An antibody Fv against the sulfur carrier protein ThiS

Our target was ThiS from Bacillales, a small protein that carries sulfur during thiamine biosynthesis. Its sequence was: MNLLINGETYHLDVTTLKEVVTYFGLQEGLVVTEIDGKIIDRSKWLNTKVEDGMTIELVHFVGGG

We began with an antibody Fv, each of whose chains is numbered here sequentially from its first residue: VH: QVQLVQSGAEVKKPGSSVKVSCKASGGSISYHAISWVRQAPGQGLEWMGWIIPILGTTNYAQKFQGRVIITADESSNTAYMELNSLKSEDTAVYYCAKINNAYWVGEENTATRAMDIWGQGTMVTVSS VL: DIVLTQTPLSLPVSLGDQASISCRSSQSLLDSDGKTYLHWYLQKPGQSPKLLIYKVSNRASGVPDRFSGSGSGTDFTLKISRVEAEDLGVYFCSQDLTGSPITFGAGTKLELK

Structure prediction before any mutation:
């Protein structure tokens, strides 16, 4: 399916938002996900189905402390 | 560009609490960390902790663990630092600062992890 | 906690002098991503600190090219090629190593002779 992720088109074989996060190898506790401008809480990623043509934004936080 | 404006100076008695606000304009605080740093008169800088507002995640310096509470209100674009059980040694200027610590996945990680924008500071005086 | 030791603590200068400030870390600041998050701030009299140099050697926006940073591992240096009156104040180094709390050096006061 075709997904627009951070302004770039990706051709992925995925079903859920969690699978999208896993595709990028991100540390889940430091990631914000948005679908069509709405933030999707990490607790809902496994049960959030992605559909062809969705706009997804992924932000990753880094740092010490 | 983001600007940080802090609440006004406060005079407090030992044993009380203070809550300092840090309001951002010119950009959202949600996708950053907001750090709190204090400076006692004539002294250096001491890191207290930070919050990532959109995640609600906090990290506190061990010295302040149990006395400091850092919060954020995304709807008002404001971060807060509350310091409890005040002592005369807590007399200082308290700064908020924005840390550039996020990047968009798939793009180059350009996070500097530096405190790139600072508030004007809030003087808190604890008089015995 | 990682201790940052700045030398000198006070640096008297004449305008136009070259200035050099050292920051030494109690442990290597080379992070797991191969980068070094050692930063320099200037606090001018009566003002908030302001970012000068990030990640050892990168000048923040609007910082003149007379400021340069260098170093690696545990040893870092900030240089000012020709001191101007606007450069007077206290310089702090700071580190943000993954897994450690953020810490600052004690500061170096750049002041007129």
């Amino acid at each position: 399916m075709n997904l627009l992720i951070n302004g770039e088109t990706y051709h992925l074989d995925v079903t859920t938002l969690k699978e999208v996060v896993t595709y990028f190898g991100l540390q889940e506790g430091l990631v914000v996900t948005e679908i069509d401008g709405k933030i999707i809480d990490r607790s809902k990623w496994l049960n959030t189905k992605v559909e062809d043509g969705m706009t997804i934004e992924l932000v990753h936080f880094v740092g010490g402390g | 560009q983001v600007q940080l404006v802090q609440s006004g100076a406060e005079v407090k008695k030992p044993g009380s609490s203070v809550k300092v606000s840090c309001k951002a304009s010119g950009g959202s605080i949600s996708y950053h960390a907001i750090s709190w740093v204090r400076q006692a008169p004539g002294q250096g800088l001491e890191w207290m902790g930070w919050i990532i507002p959109i995640l609600g995640t906090t990290n506190y310096a061990q010295k302040f663990q149990g006395r400091v509470i850092i919060t954020a209100d995304e709807s008002s674009n404001t971060a807060y630092m509350e310091l409890n059980s005040l002592k005369s040694e807590d007399t200082a200027v308290y700064y908020c600062a924005k840390i550039n610590n996020a990047y968009w996945v798939g793009e180059e990680n350009t996070a500097t992890r530096a405190m790139d924008i600072w508030g004007q500071g809030t003087m808190v005086t604890v008089s015995s | 906690d990682i201790v940052l030791t700045q030398t000198p603590l006070s640096l008297p200068v004449s305008l136009g002098d070259q200035a050099s400030i050292s920051c030494r870390s109690s442990q290597s600041l080379l992070d797991s991503d191969g980068k070094t998050y050692l930063h320099w701030y200037l606090q001018k009299p009566g003002q908030s600190p302001k970012l000068l140099i990030y990640k050892v050697s990168n000048r923040a926006s609007g910082v003149p090219d007379r400021f340069s940073g260098s170093g690696s591992g545990t040893d870092f240096t900030l240089k000012i090629s020709r001191v101007e009156a606007e450069d007077l104040g206290v310089y702090f180094c700071s580190q943000d190593l993954t897994g450690s709390p953020i810490t600052f050096g004690a500061g170096t006061k750049l002041e007129l002779k």

The site on ThiS centered on the strand from E57 to V62 and the glycine tail, G63 to G65, that follows it. Around that strand lay hydrophobic residues, including F24, L30, V32 and I39, and polar ones, including N6, E8 and E34. The heavy chain made most of the starting contacts, while the light chain met the tail.

Every structure was a model, and every verdict on whether binding rose, fell or held came from computation rather than experiment. Each variant was compared with the parent sequence, meaning the best design up to that point, and its mutation was kept only if it improved on that parent.

We started with heavy Y31L, in CDR-H1, and predicted affinity was essentially unchanged. The tyrosine had rested against target V32 and V59 and formed a hydrogen bond with E34, whereas leucine only grazed V59 and F61. Those tyrosine contacts apparently contributed less than their appearance suggested.

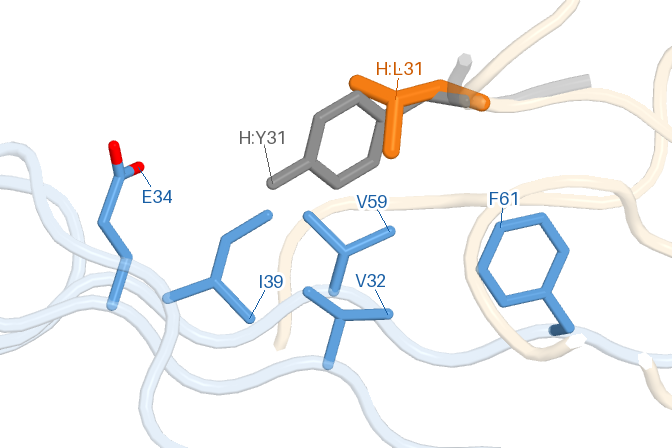
Heavy Y31L is shown with target V32, E34, V59 and F61, with the old side chain in gray, the new one in orange and the target residues in blue. Only one of the repeated predictions is pictured each time, with dashes for its possible hydrogen bonds; the discussion ignores those that don't recur across predictions.

Heavy W104R, in CDR-H3, increased predicted affinity. Tryptophan had lain against target N6 and V59. Arginine gave up V59 but stayed against N6, added a hydrogen bond to its backbone and formed a salt bridge with E57. A long, positive side chain probably suited this acidic edge better than a large aromatic ring. This variant became the parent sequence.

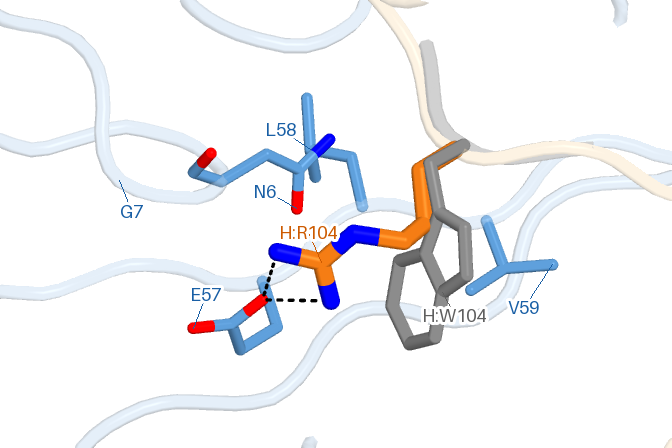
Heavy W104R is shown with target N6, E57 and V59.

With light L97Y, in CDR-L3, predicted affinity held steady. Leucine and tyrosine alike sat at the fringe of target G64 and G65, so the new ring had little to engage.

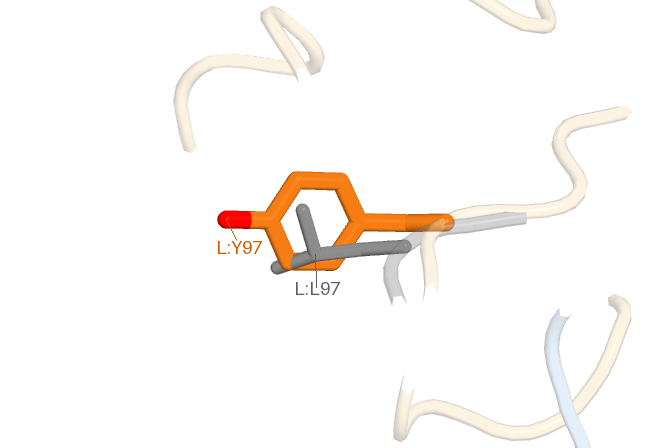
Light L97Y is shown alone, with no target residue near enough to be drawn.

Predicted affinity decreased with heavy Y103P, in CDR-H3. Like tyrosine, proline made a main-chain hydrogen bond with target H60 and touched V62, and heavy N101 even gained contact with V62. The contacts therefore did not explain the loss. Proline restricts the backbone and lacks an amide hydrogen, which may be unwelcome in a loop that pairs with a target strand.

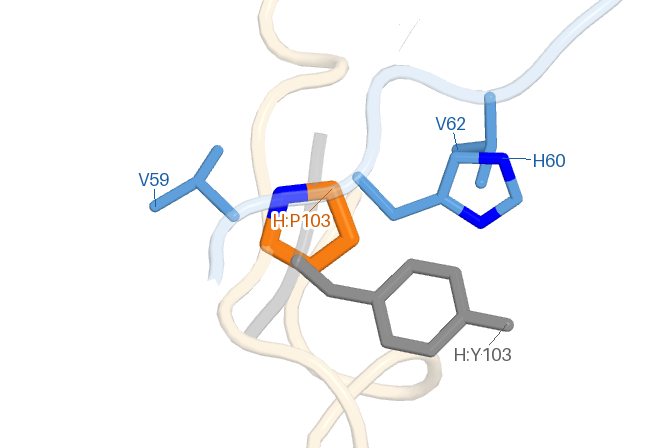
Heavy Y103P is shown with target V59, H60 and V62.

Heavy R113Y, further along CDR-H3, brought a large decrease in predicted affinity. Arginine had reached both target V62 and G63, while tyrosine reached only V62. New contacts from heavy Y31 to target F61 and from heavy N101 to V62 did not compensate. Arginine's reach or charge may have mattered at the base of the tail, although the contact change was modest for so large an effect.

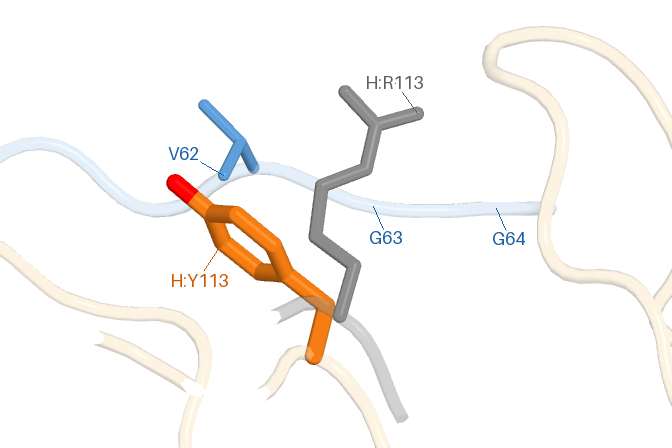
Heavy R113Y is shown with target V62, G63 and G64.

Light S100G, in CDR-L3, left predicted affinity about where it was. Serine had bonded to target G65 backbone to backbone, and glycine did the same, since that bond needs no side chain.

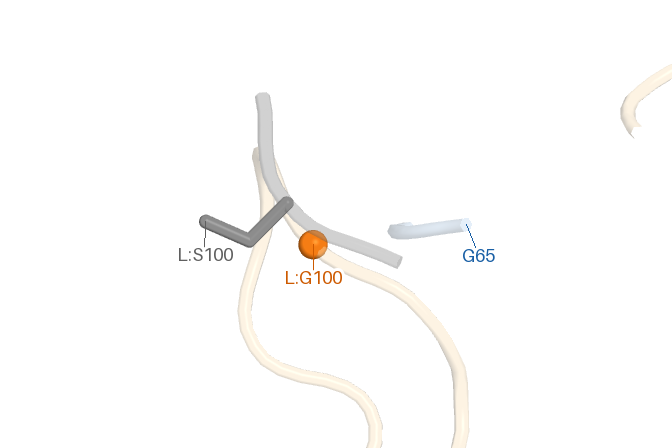
Light S100G is shown with target G65.

For heavy I54F, in CDR-H2, predicted affinity decreased sharply. Isoleucine had nestled against target I39 and F61. Phenylalanine kept I39 but exchanged F61 for V32, and light D96 lost its contact with target G63. Both side chains are hydrophobic, so the likely problem was shape, with the broad ring unable to sit where the compact, branched one had.

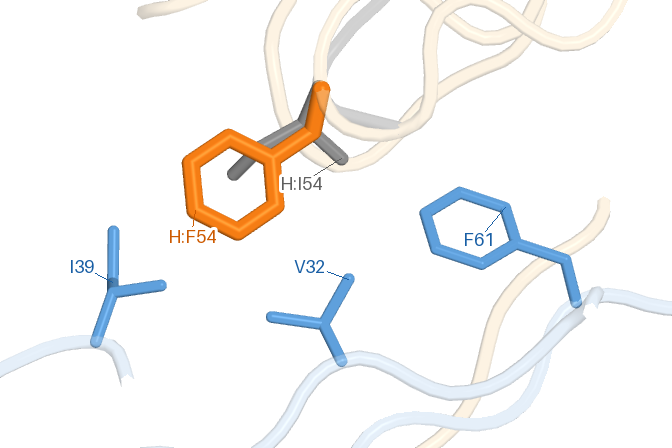
Heavy I54F is shown with target V32, I39 and F61.

Light D96K reversed a charge in CDR-L3 with little effect on predicted affinity. Aspartate had touched target G63 and hydrogen-bonded to the G64 backbone, while lysine bonded to the backbones of both. The pose also shifted. Light G99 gained a main-chain bond with G64, and heavy Y31 met F61. Meanwhile, heavy W50 and T57 lost their bonds to target G64 and G29, respectively, and heavy L55 left V32. Gains and losses may simply have canceled.

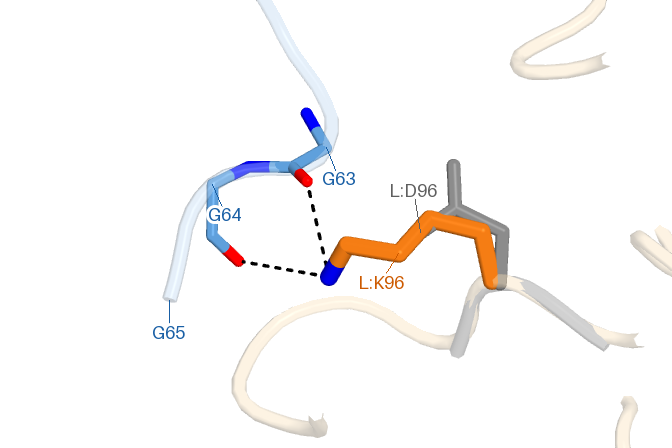
Light D96K is shown with target G63, G64 and G65, with the old binder laid onto the new pose.

Heavy I52V, in CDR-H2, also preserved predicted affinity. Valine maintained isoleucine's contact with target F61, and heavy W50 came against target L30. A slightly smaller branched side chain seemed to do the same job.

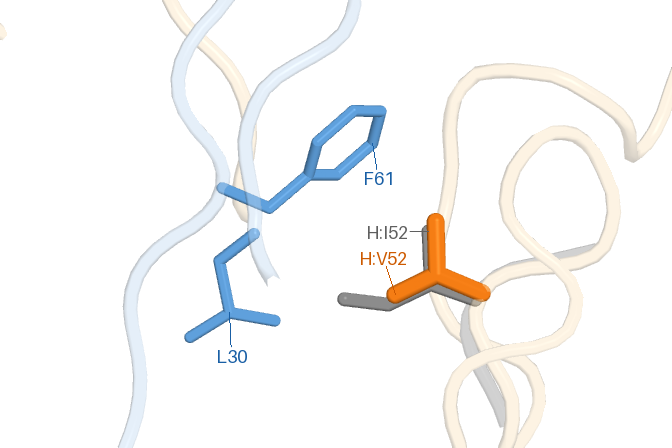
Heavy I52V is shown with target L30 and F61.

No appreciable change in predicted affinity followed heavy T57N, in the same loop. Threonine and asparagine, both small and polar, each formed a hydrogen bond to the backbone of target G29.

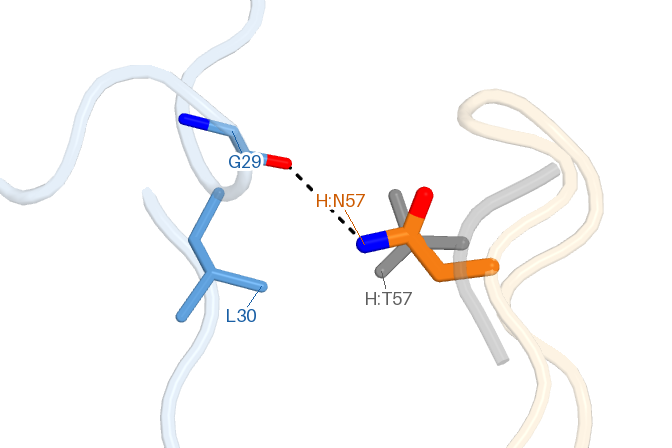
Heavy T57N is shown with target G29 and L30.

Heavy V105L, in CDR-H3, decreased predicted affinity by a wide margin. Valine had fitted among target F24, L26, L58 and H60, with its backbone hydrogen-bonded to N6 and to the main chain of L58. Leucine retained only the F24 contact. Valine is short and favors an extended backbone, and the longer leucine probably could not enter as far, taking the backbone bonds away with it.

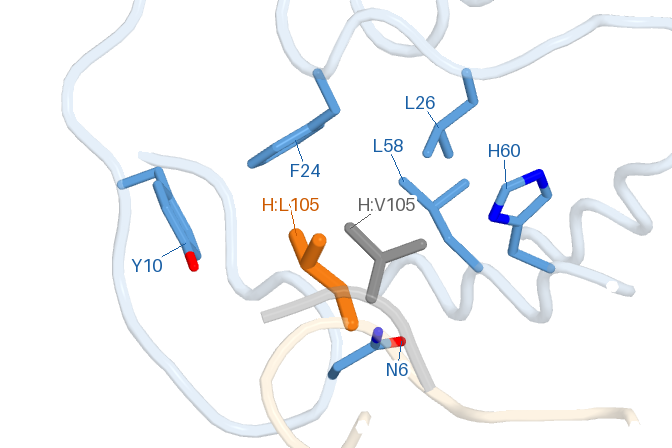
Heavy V105L is shown with target N6, F24, L26, L58 and H60.

Predicted affinity was much the same after heavy H32Y, in CDR-H1. Histidine had only brushed target F61, and tyrosine engaged it no further.

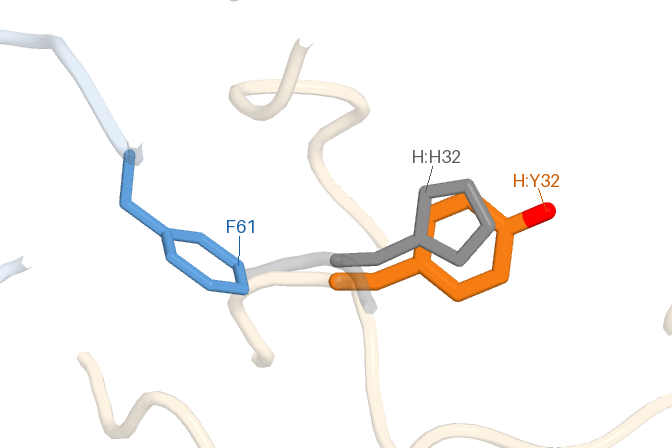
Heavy H32Y is shown with target F61.

Heavy A102L, in CDR-H3, caused a steep decrease in predicted affinity. Alanine had sat against target F61, and leucine touched both F61 and V59. Nearby, heavy R104 also gained V59 but lost its hydrogen bond to the backbone of target N6. The extra bulk plausibly disturbed the seating of the loop, so more hydrophobic contact did not mean a better fit.

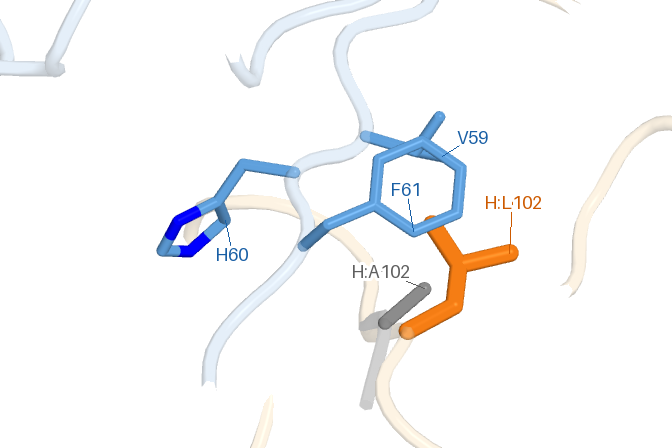
Heavy A102L is shown with target V59, H60 and F61.

Heavy N59Y, in CDR-H2, was neutral for predicted affinity. Asparagine had touched target G65 and hydrogen-bonded to its backbone. Tyrosine gave up that bond but lay across G64 and G65, apparently an even trade.

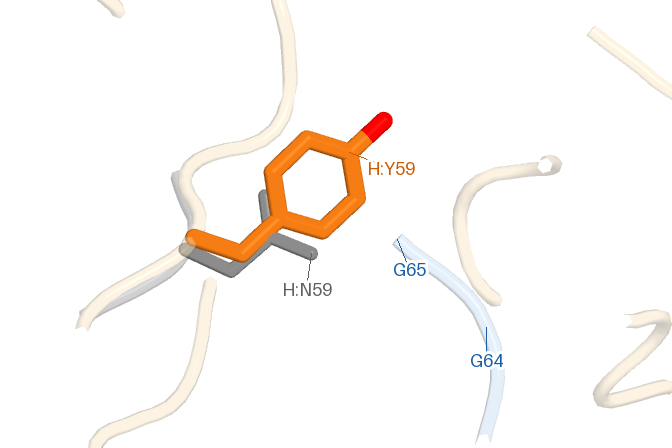
Heavy N59Y is shown with target G64 and G65.

When we returned to CDR-L3 with light S100F, predicted affinity stayed level. The main-chain bond to target G65 persisted with phenylalanine, as it had with glycine, suggesting that side-chain size mattered little here.

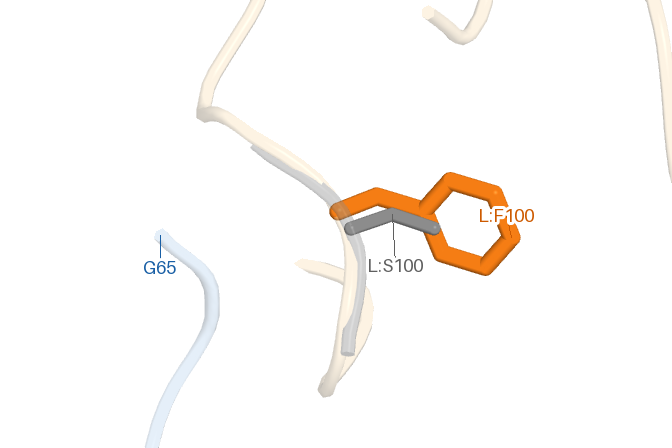
Light S100F is shown with target G65.

With heavy L55E, in CDR-H2, came a marked decrease in predicted affinity. Leucine had covered target L30, V31, V32 and F61, whereas glutamate merely skirted V31, V32 and R42. Heavy T57 lost its bond to target G29, and heavy N59 lost its close fit against G65. Light D96 moved its contacts along the tail, leaving G63, settling against G64 and bonding to G65, while heavy V105 gained target V59. A carboxylate is costly to bury against hydrophobic residues, which probably explained its withdrawal from this patch.

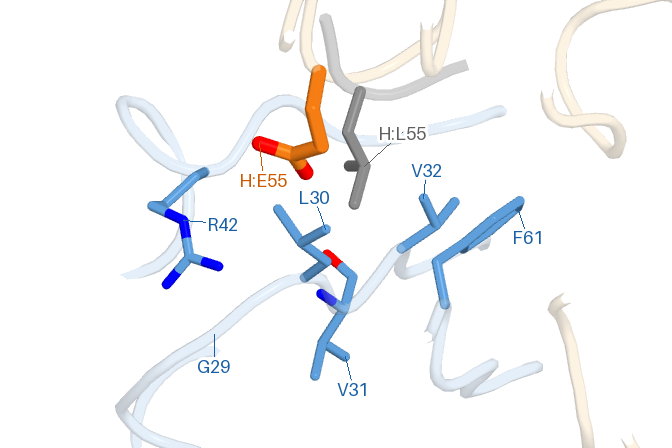
Heavy L55E is shown with target L30, V31, V32, R42 and F61.

Heavy E107K, in CDR-H3, gave an increase in predicted affinity. Glutamate had made only glancing contact with target N6. Lysine lay against N6, hydrogen-bonded to its backbone and formed a salt bridge with E8, while heavy R104 gave up its own bond to N6. Replacing a negative charge with a positive one beside E8 was the likely benefit. The new parent sequence carried both W104R and E107K.

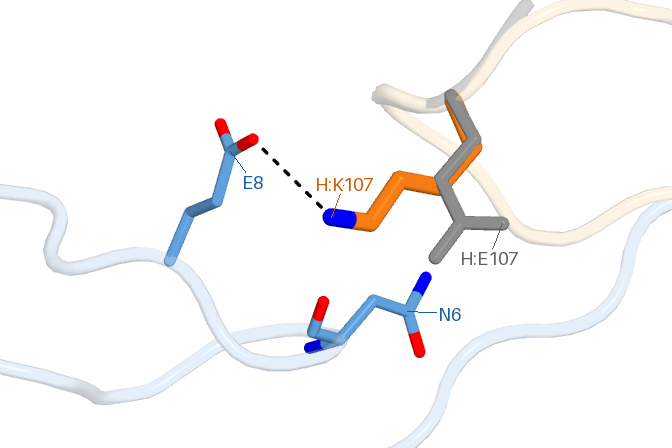
Heavy E107K is shown with target N6 and E8.

Predicted affinity increased with heavy Y103H, in CDR-H3. In this parent, tyrosine had leaned on target H60 and made an additional hydrogen bond to it, alongside their main-chain pairing. Histidine kept only the main-chain bond, but heavy N101 gained contact with target F61 and V62, and heavy L55 with V31. The smaller ring may have let its neighbors settle closer without constraining the backbone as proline would, though the contacts did not establish that. This mutation was kept.

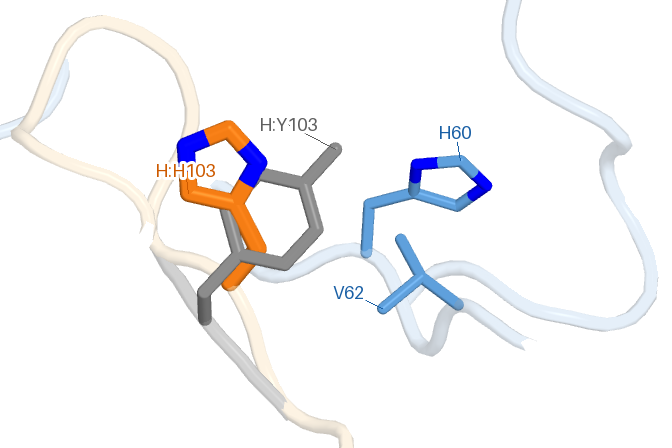
Heavy Y103H is shown with target H60 and V62.

The best design overall thus combined heavy Y103H, W104R and E107K, all in CDR-H3. Its predicted affinity was far higher than that of the starting antibody, and its interface was modeled with confidence. Its sequence was: VH: QVQLVQSGAEVKKPGSSVKVSCKASGGSISYHAISWVRQAPGQGLEWMGWIIPILGTTNYAQKFQGRVIITADESSNTAYMELNSLKSEDTAVYYCAKINNAHRVGKENTATRAMDIWGQGTMVTVSS VL: DIVLTQTPLSLPVSLGDQASISCRSSQSLLDSDGKTYLHWYLQKPGQSPKLLIYKVSNRASGVPDRFSGSGSGTDFTLKISRVEAEDLGVYFCSQDLTGSPITFGAGTKLELK

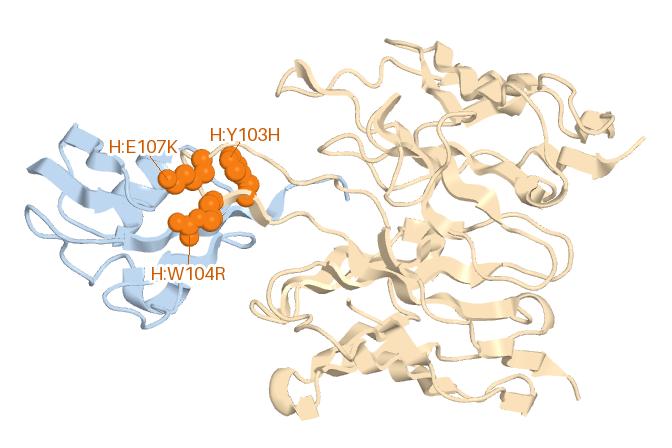
The whole final complex is shown with the target in pale blue, the binder in pale orange and the side chains that differ from the start as orange spheres.

So what did ThiS want from a binder? The predictions favored a CDR-H3 whose backbone paired with target L58, H60 and V62, through heavy positions 105, 103 and 101. They favored small side chains where that loop fitted closely, with alanine at heavy 102 against target F61 and valine at heavy 105 against F24 and L58. At heavy 103, histidine was preferred to tyrosine, and tyrosine to proline. They also favored long, positive side chains at heavy 104 and 107, facing target E57 and E8, and arginine at heavy 113, beside V62 and G63.

In CDR-H2, the predictions favored aliphatic side chains over the hydrophobic patch around target F61: isoleucine or valine at heavy 52, isoleucine at 54 and leucine at 55. Heavy 31, 32, 57 and 59 and light 96, 97 and 100 tolerated the substitutions tried, but offered no gain. The changes to avoid, by these predictions, were extra bulk at heavy 54, 102 or 105, a negative charge at heavy 55, proline at heavy 103 and tyrosine in place of the arginine at heavy 113.